The starting design is an 88-residue minibinder that lays two helices against a bacterial glutaredoxin.

Target sequence: MTIAPELKQQLDEIIAEHSVLLFMKGNKNMPMCGFSANTVECLKLASFDNFATVNVLENEDVRTAMKEYSDWPTFPQLYIDGEFIGGADIIKEMFDDGELQEIAEELETK

Starting design: MRERERGGGNEEQEEEEEELRELQFKIDNIFMKLLDEVFFLRREFRRIEDRELKRELLEILREVRIGLYYEKERVDERFEDLYEEIRQ

Co-folded model of the target and the binder:
């Protein structure tokens, strides 16, 4: 159940370093699963123009660690300002309700 | 005449992987639709006046949602195994 301390520190740092960070399968130009693809589309349609991504298919240690770190069993996993927002269904719900767009607008005015 | 068994180059492997990827995405769409229905049911259950019944039903939905995500990850892992077999 415990993430290696050095890896946890690296994850803490990258999550803190980026206002919007998406752990996903693939990258934003070539998502490698439908959930990741749907989330990237939601973020783009909500006007998140510059979000960072980490492709968990390229690093099994990160893939396994993030399931424990977020207490969530799959990908994508969206972080905003260091907080886990949710996976694909939550993000789609937020987009459908307009909440994701409100968050994007708030981030833009900073 | 070419046999279906003459495939063995990188181009044929890449084409098979792309076809599998398309099938994987179709299954992902099924999972997303199921999660969407769970979300709509959650909204209905939140309106239940009996607080104990509401709590029990929302817990059942939470378990269904989490189960769908675990199965989705298992399906992804099976596709990953299939991609490895194509490359062999």

The binder's first helix runs along target residues M32 to F35 and continues to K92 and E93. Its second helix covers the target's W72 to T74 and presents acidic side chains to the target's K25, R63 and K67. The two helices meet over target F35 and D89.

All structures and binding effects described here are computed, and none has been measured. Each round makes one substitution in the parent, the best design up to that point.

## Round 1: R65F

Binder R65, on the second helix, forms a salt bridge with target D89 and lies against target W72 and I90. With phenylalanine in its place, the design is less likely to bind, by the model. No reliable pose emerges, but a ring cannot pair with D89, which may explain the decline. The parent is kept.

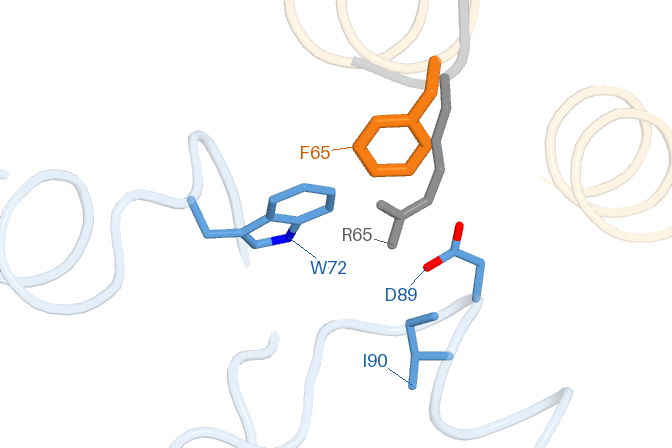
R65F laid onto the parent's pose near target W72, D89 and I90, with the old side chain gray, the new one orange and target residues blue. Each close-up shows one of several predicted models, with close polar atoms joined by dashes; the text goes by what most predictions agree on, which may be fewer bonds.

## Round 2: D28N

In the first helix, D28 hydrogen-bonds to the backbone of target G34 and rests on target G34 and F35. Predicted binding is much weaker with asparagine, and the model cannot place the variant with confidence. The side chains are similar in size, so charge probably matters: a carboxylate suits the backbone NH groups exposed where a helix begins, as one does at G34. D28 stays.

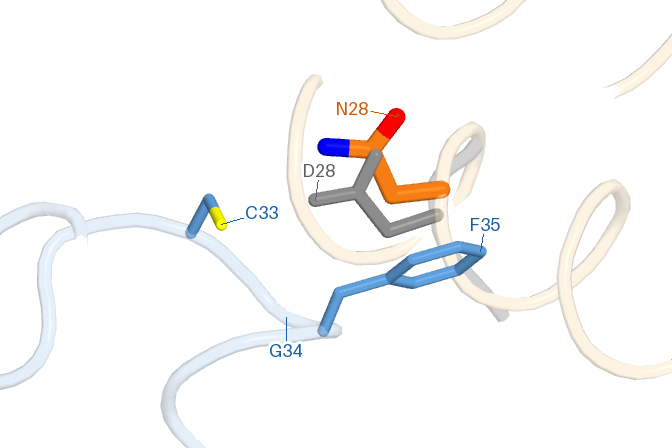
D28N laid onto the parent's pose beside target C33, G34 and F35.

## Round 3: F25V

Binder F25 covers target M32, C33 and G34. The valine variant is predicted to bind more weakly and is dropped. Its pose is uncertain, but valine is probably too short to cover the stretch that the ring spans.

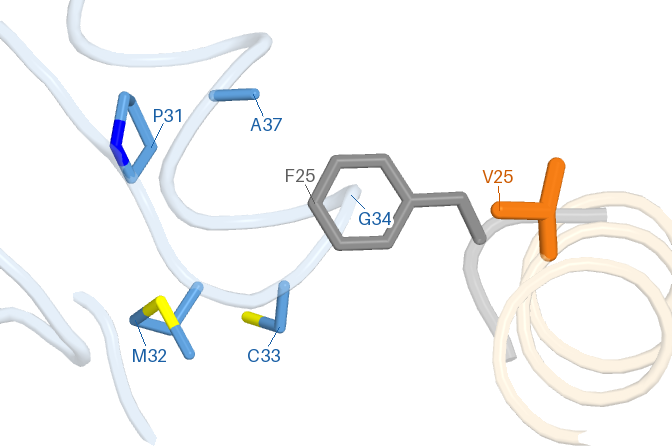
F25V with target P31, M32, C33, G34 and A37.

## Round 4: R65V

Valine now replaces the arginine that pairs with target D89 and touches target W72 and I90. Predicted binding weakens, with no dependable pose. Both a large and a small hydrophobic residue fall short here, which suggests that the positive charge matters. The parent retains R65.

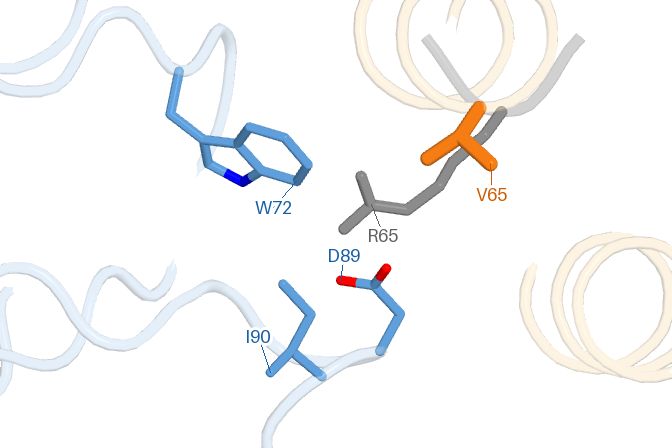
R65V with target W72, D89 and I90.

## Round 5: M32Q

The binder's own M32 nestles among target F35, N38, A88 and K92. Glutamine makes the design far less likely to bind, by the model, and is not carried forward. The variant's placement is unresolved. Glutamine has about the reach of methionine, so the likely cost is burying a polar amide against the ring of F35 and the methyl group of A88.

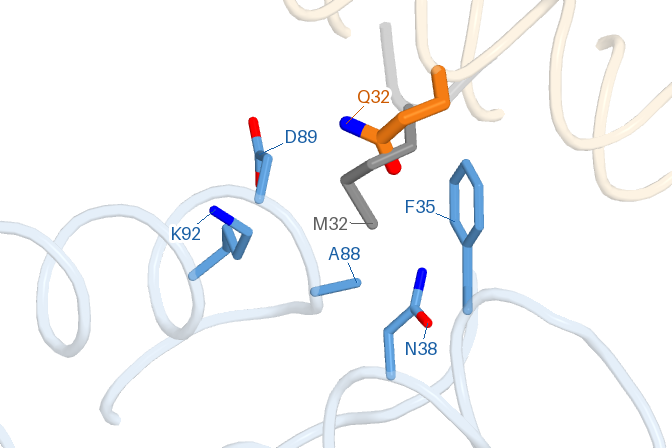
Binder M32Q with target F35, N38, A88, D89 and K92.

## Round 6: L35F

Binder L35 sits against target F35 and D89. With phenylalanine there, the design is predicted to bind far more weakly, and no trustworthy pose is found. Both residues are hydrophobic, so the larger, stiffer ring probably crowds a space that fits leucine. The parent is unchanged.

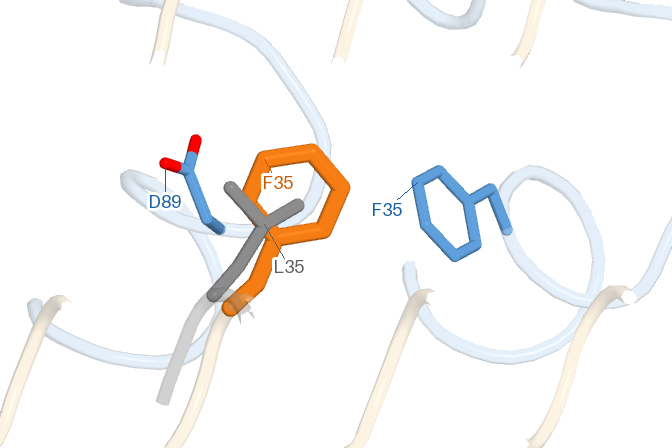
Binder L35F with target F35 and D89.

## Round 7: E77R

E77, on the second helix, only grazes target R63 and K67. Reversing its charge with arginine gives weaker predicted binding. The pose is in doubt, but repulsion from these basic residues is a plausible cause, since charges interact even without close contact. E77 is retained.

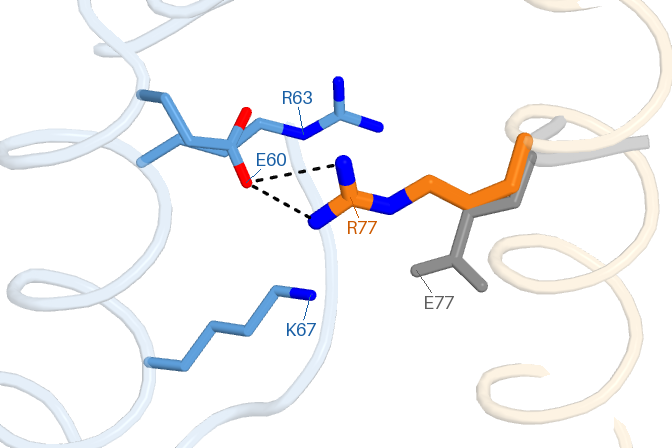
E77R with target E60, R63 and K67.

## Round 8: F39V

Binder F39, farther along the first helix, leans on target E93. The valine variant is predicted to bind more tightly and becomes the parent. V39 still touches E93, so the contacts alone do not explain the gain. A smaller side chain may leave the charged glutamate more room and better access to water.

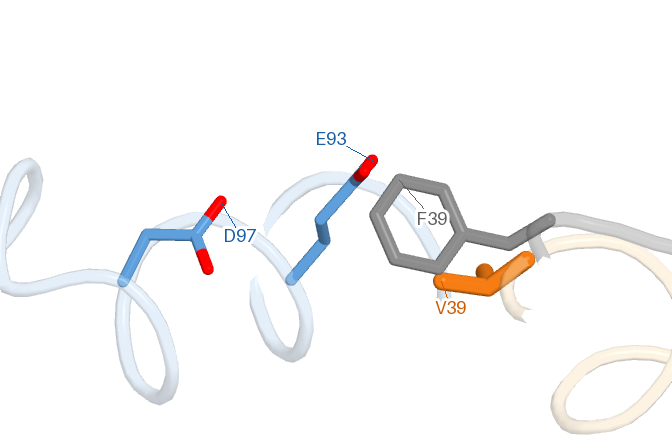
F39V with target E93 and D97.

## Round 9: E19K

Binder E19 has no consistent contact with the target. Changing it to lysine leaves predicted binding about the same. K19 also stays clear of the target, which probably explains why the charge reversal is tolerated. The parent keeps E19.

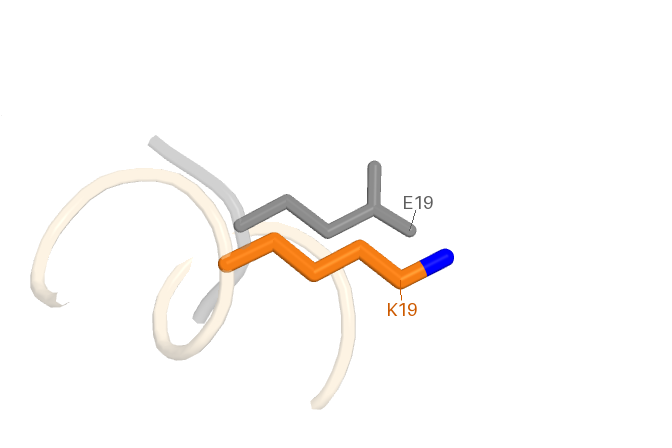
E19K, with no target residue close enough to be drawn.

## Round 10: E73I

Binder E73 forms salt bridges with target K25, R63 and K67, hydrogen-bonds to target T74, and fits against target K67, P73 and T74. Predicted binding falls sharply with isoleucine, and the model settles on no clear pose. Isoleucine can make none of the polar interactions and would probably leave the basic cluster without its central partner. The substitution is discarded.

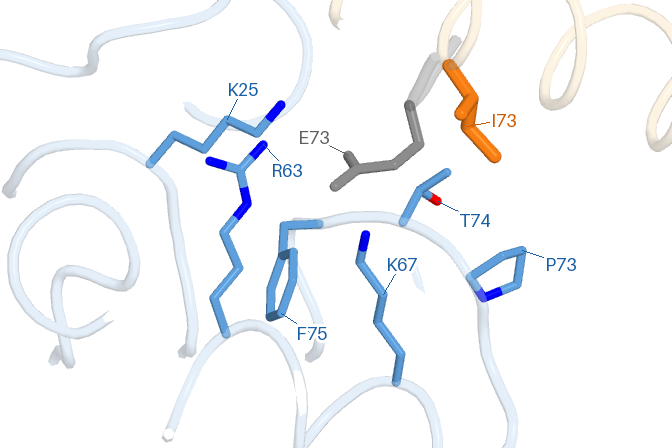
E73I with target K25, R63, K67, P73, T74 and F75.

## Round 11: V39S

The parent's V39, in contact with target E93, is changed to serine. This design is more likely to bind, by the model, and takes over as the parent. The S39 hydroxyl hydrogen-bonds to E93. The progression from phenylalanine through valine to serine suggests that this glutamate prefers a small neighbor, ideally a hydrogen-bond donor.

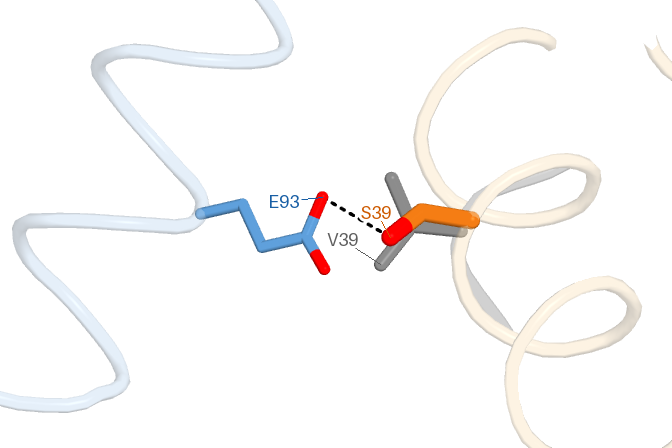
V39S with target E93.

## Round 12: D28N

D28N is tested again, now alongside S39. The aspartate still rests on target G34 and F35 and bonds to the G34 backbone. The variant is predicted to bind much more weakly, and its pose is unreliable. The agreement with round 2 supports a need for the carboxylate, and D28 remains.

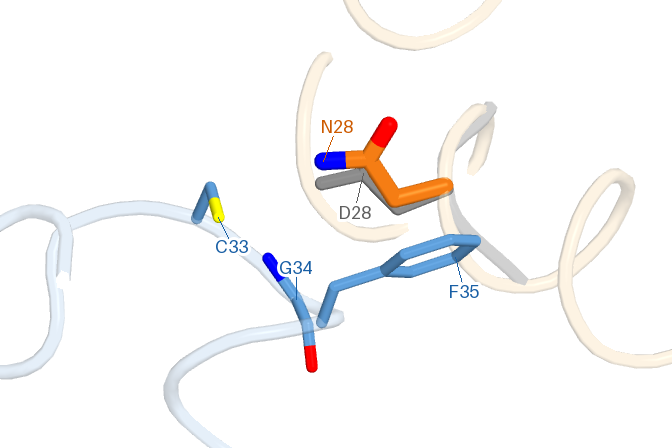
D28N laid onto the parent's pose near target C33, G34 and F35.

## Round 13: E17F

Binder E17, on the first helix, makes no lasting contact with the target. Predicted binding is stronger with phenylalanine, and this variant is the new parent. F17 lies against target M32. In addition, binder R21 gains a hydrogen bond to the backbone of target P31, and binder K72 comes to rest on target T74. Aromatic rings pair well with methionine, so the gain probably comes from extending the interface over this nonpolar loop.

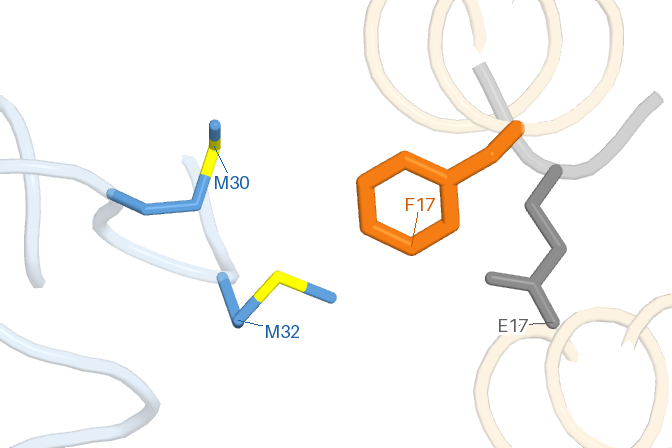
E17F with target M30 and M32.

## Round 14: D76N

Binder D76 lies against target K25 and forms a salt bridge with it. Asparagine makes the design much less likely to bind, by the model. N76 merely brushes target K25 and C33. Packing is also lost between binder R65 and target I90, binder K72 and target T74, and binder E73 and target K67. The salt bridge appears to help seat the whole second helix, and the parent keeps it.

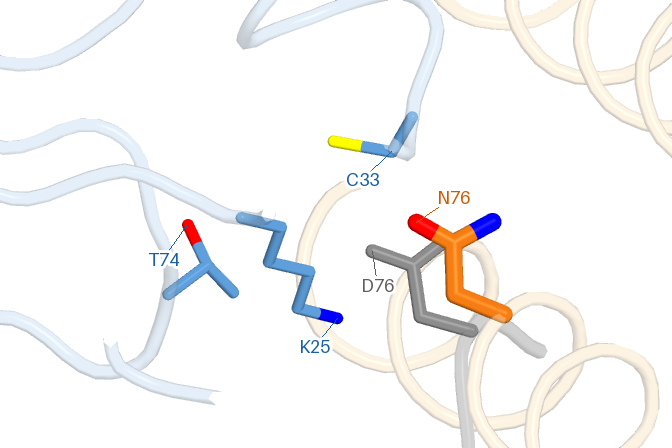
D76N with target K25, C33 and T74.

## Round 15: R21Y

In the parent, R21 touches target M30 and hydrogen-bonds to the backbone of target P31. With tyrosine, predicted binding is essentially unchanged. Y21 preserves both interactions and also reaches target M32. Binder Q24 gains a hydrogen bond to that methionine's backbone, while binder K72 leaves target T74. Either long side chain seems able to cover the loop and donate a hydrogen bond, and the added contacts bring no net benefit. R21 stays.

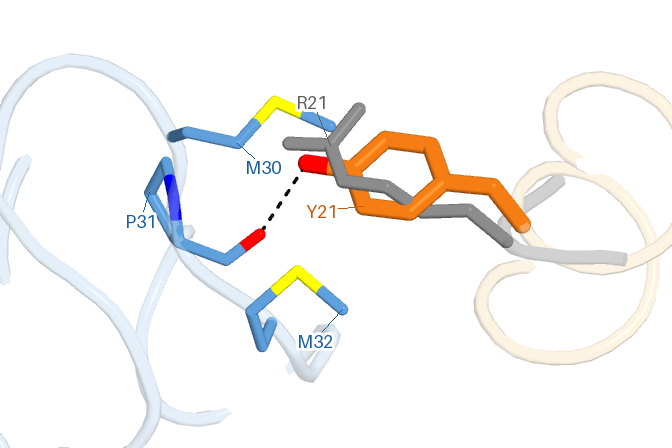
R21Y with target M30, P31 and M32.

## Round 16: F17Y

Tyrosine adds a hydroxyl to binder F17, the ring resting on target M32. The variant is predicted to bind more weakly, so F17 is kept. Y17 still touches M32, and binder K72 loses contact with target T74. That contact also disappeared in round 15 without penalty, so the contacts offer no clear explanation. The hydroxyl may be poorly suited to this nonpolar patch.

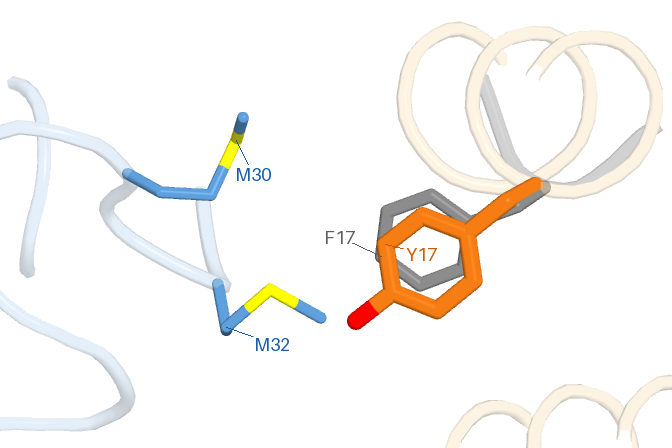
F17Y with target M30 and M32.

## Round 17: G7N

G7, near the binder's N-terminus, has no stable contact with the target. Asparagine leaves the design about as likely to bind, by the model. N7 likewise stays off the interface, and binder K72 again slips from target T74, suggesting that this contact is dispensable. The parent stands.

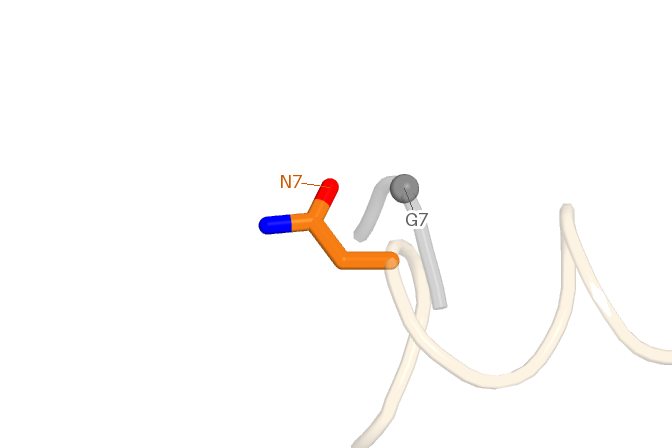
G7N with the parent laid onto the variant's pose and no target residue close enough to be drawn.

## Final design

The best design is the one from round 13, carrying E17F and F39S, the latter reached by way of valine.

Final sequence: MRERERGGGNEEQEEEFEELRELQFKIDNIFMKLLDEVSFLRREFRRIEDRELKRELLEILREVRIGLYYEKERVDERFEDLYEEIRQ

It is predicted to bind much more tightly than the starting design, and its interface is modelled with confidence.

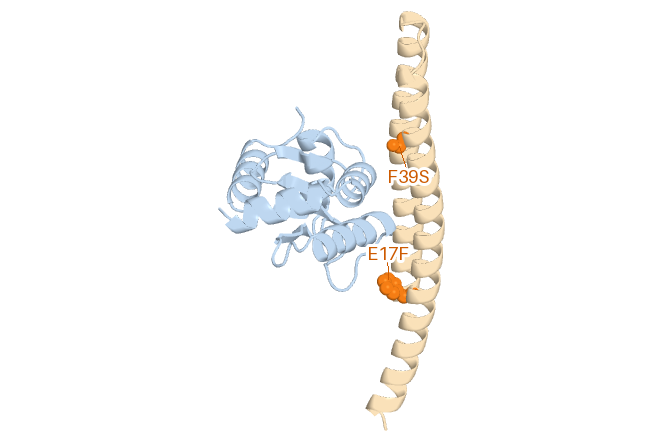
The final complex, with the target pale blue, the binder pale orange and the side chains that differ from the start as orange spheres.

## What the target favors

The predictions favor a hydrophobic center that fits closely around target F35. Binder M32 and L35 supply it, with a polar residue disfavored at 32 and a bulkier ring at 35. Binder F31 and Y69 also touch target F35, though neither was varied. Nearby, the target's G34 backbone prefers aspartate to asparagine at binder position 28, and position 25 does better with an aromatic ring than with valine.

Over the target's M30 to M32 loop, the model prefers phenylalanine at binder position 17 to glutamate or tyrosine, and accepts arginine or tyrosine at 21.

Around this center, the predictions favor complementary charges and hydrogen bonds. The basic cluster of target K25, R63 and K67 calls for acidic residues at binder positions 73, 76 and 77. Target D89 suits arginine at 65, and target E93 suits a small donor such as serine at 39. The changes to avoid are removing or reversing these charges and setting hydrophobic bulk against E93. The substitutions tried at binder positions 7 and 19, off the interface, make little predicted difference.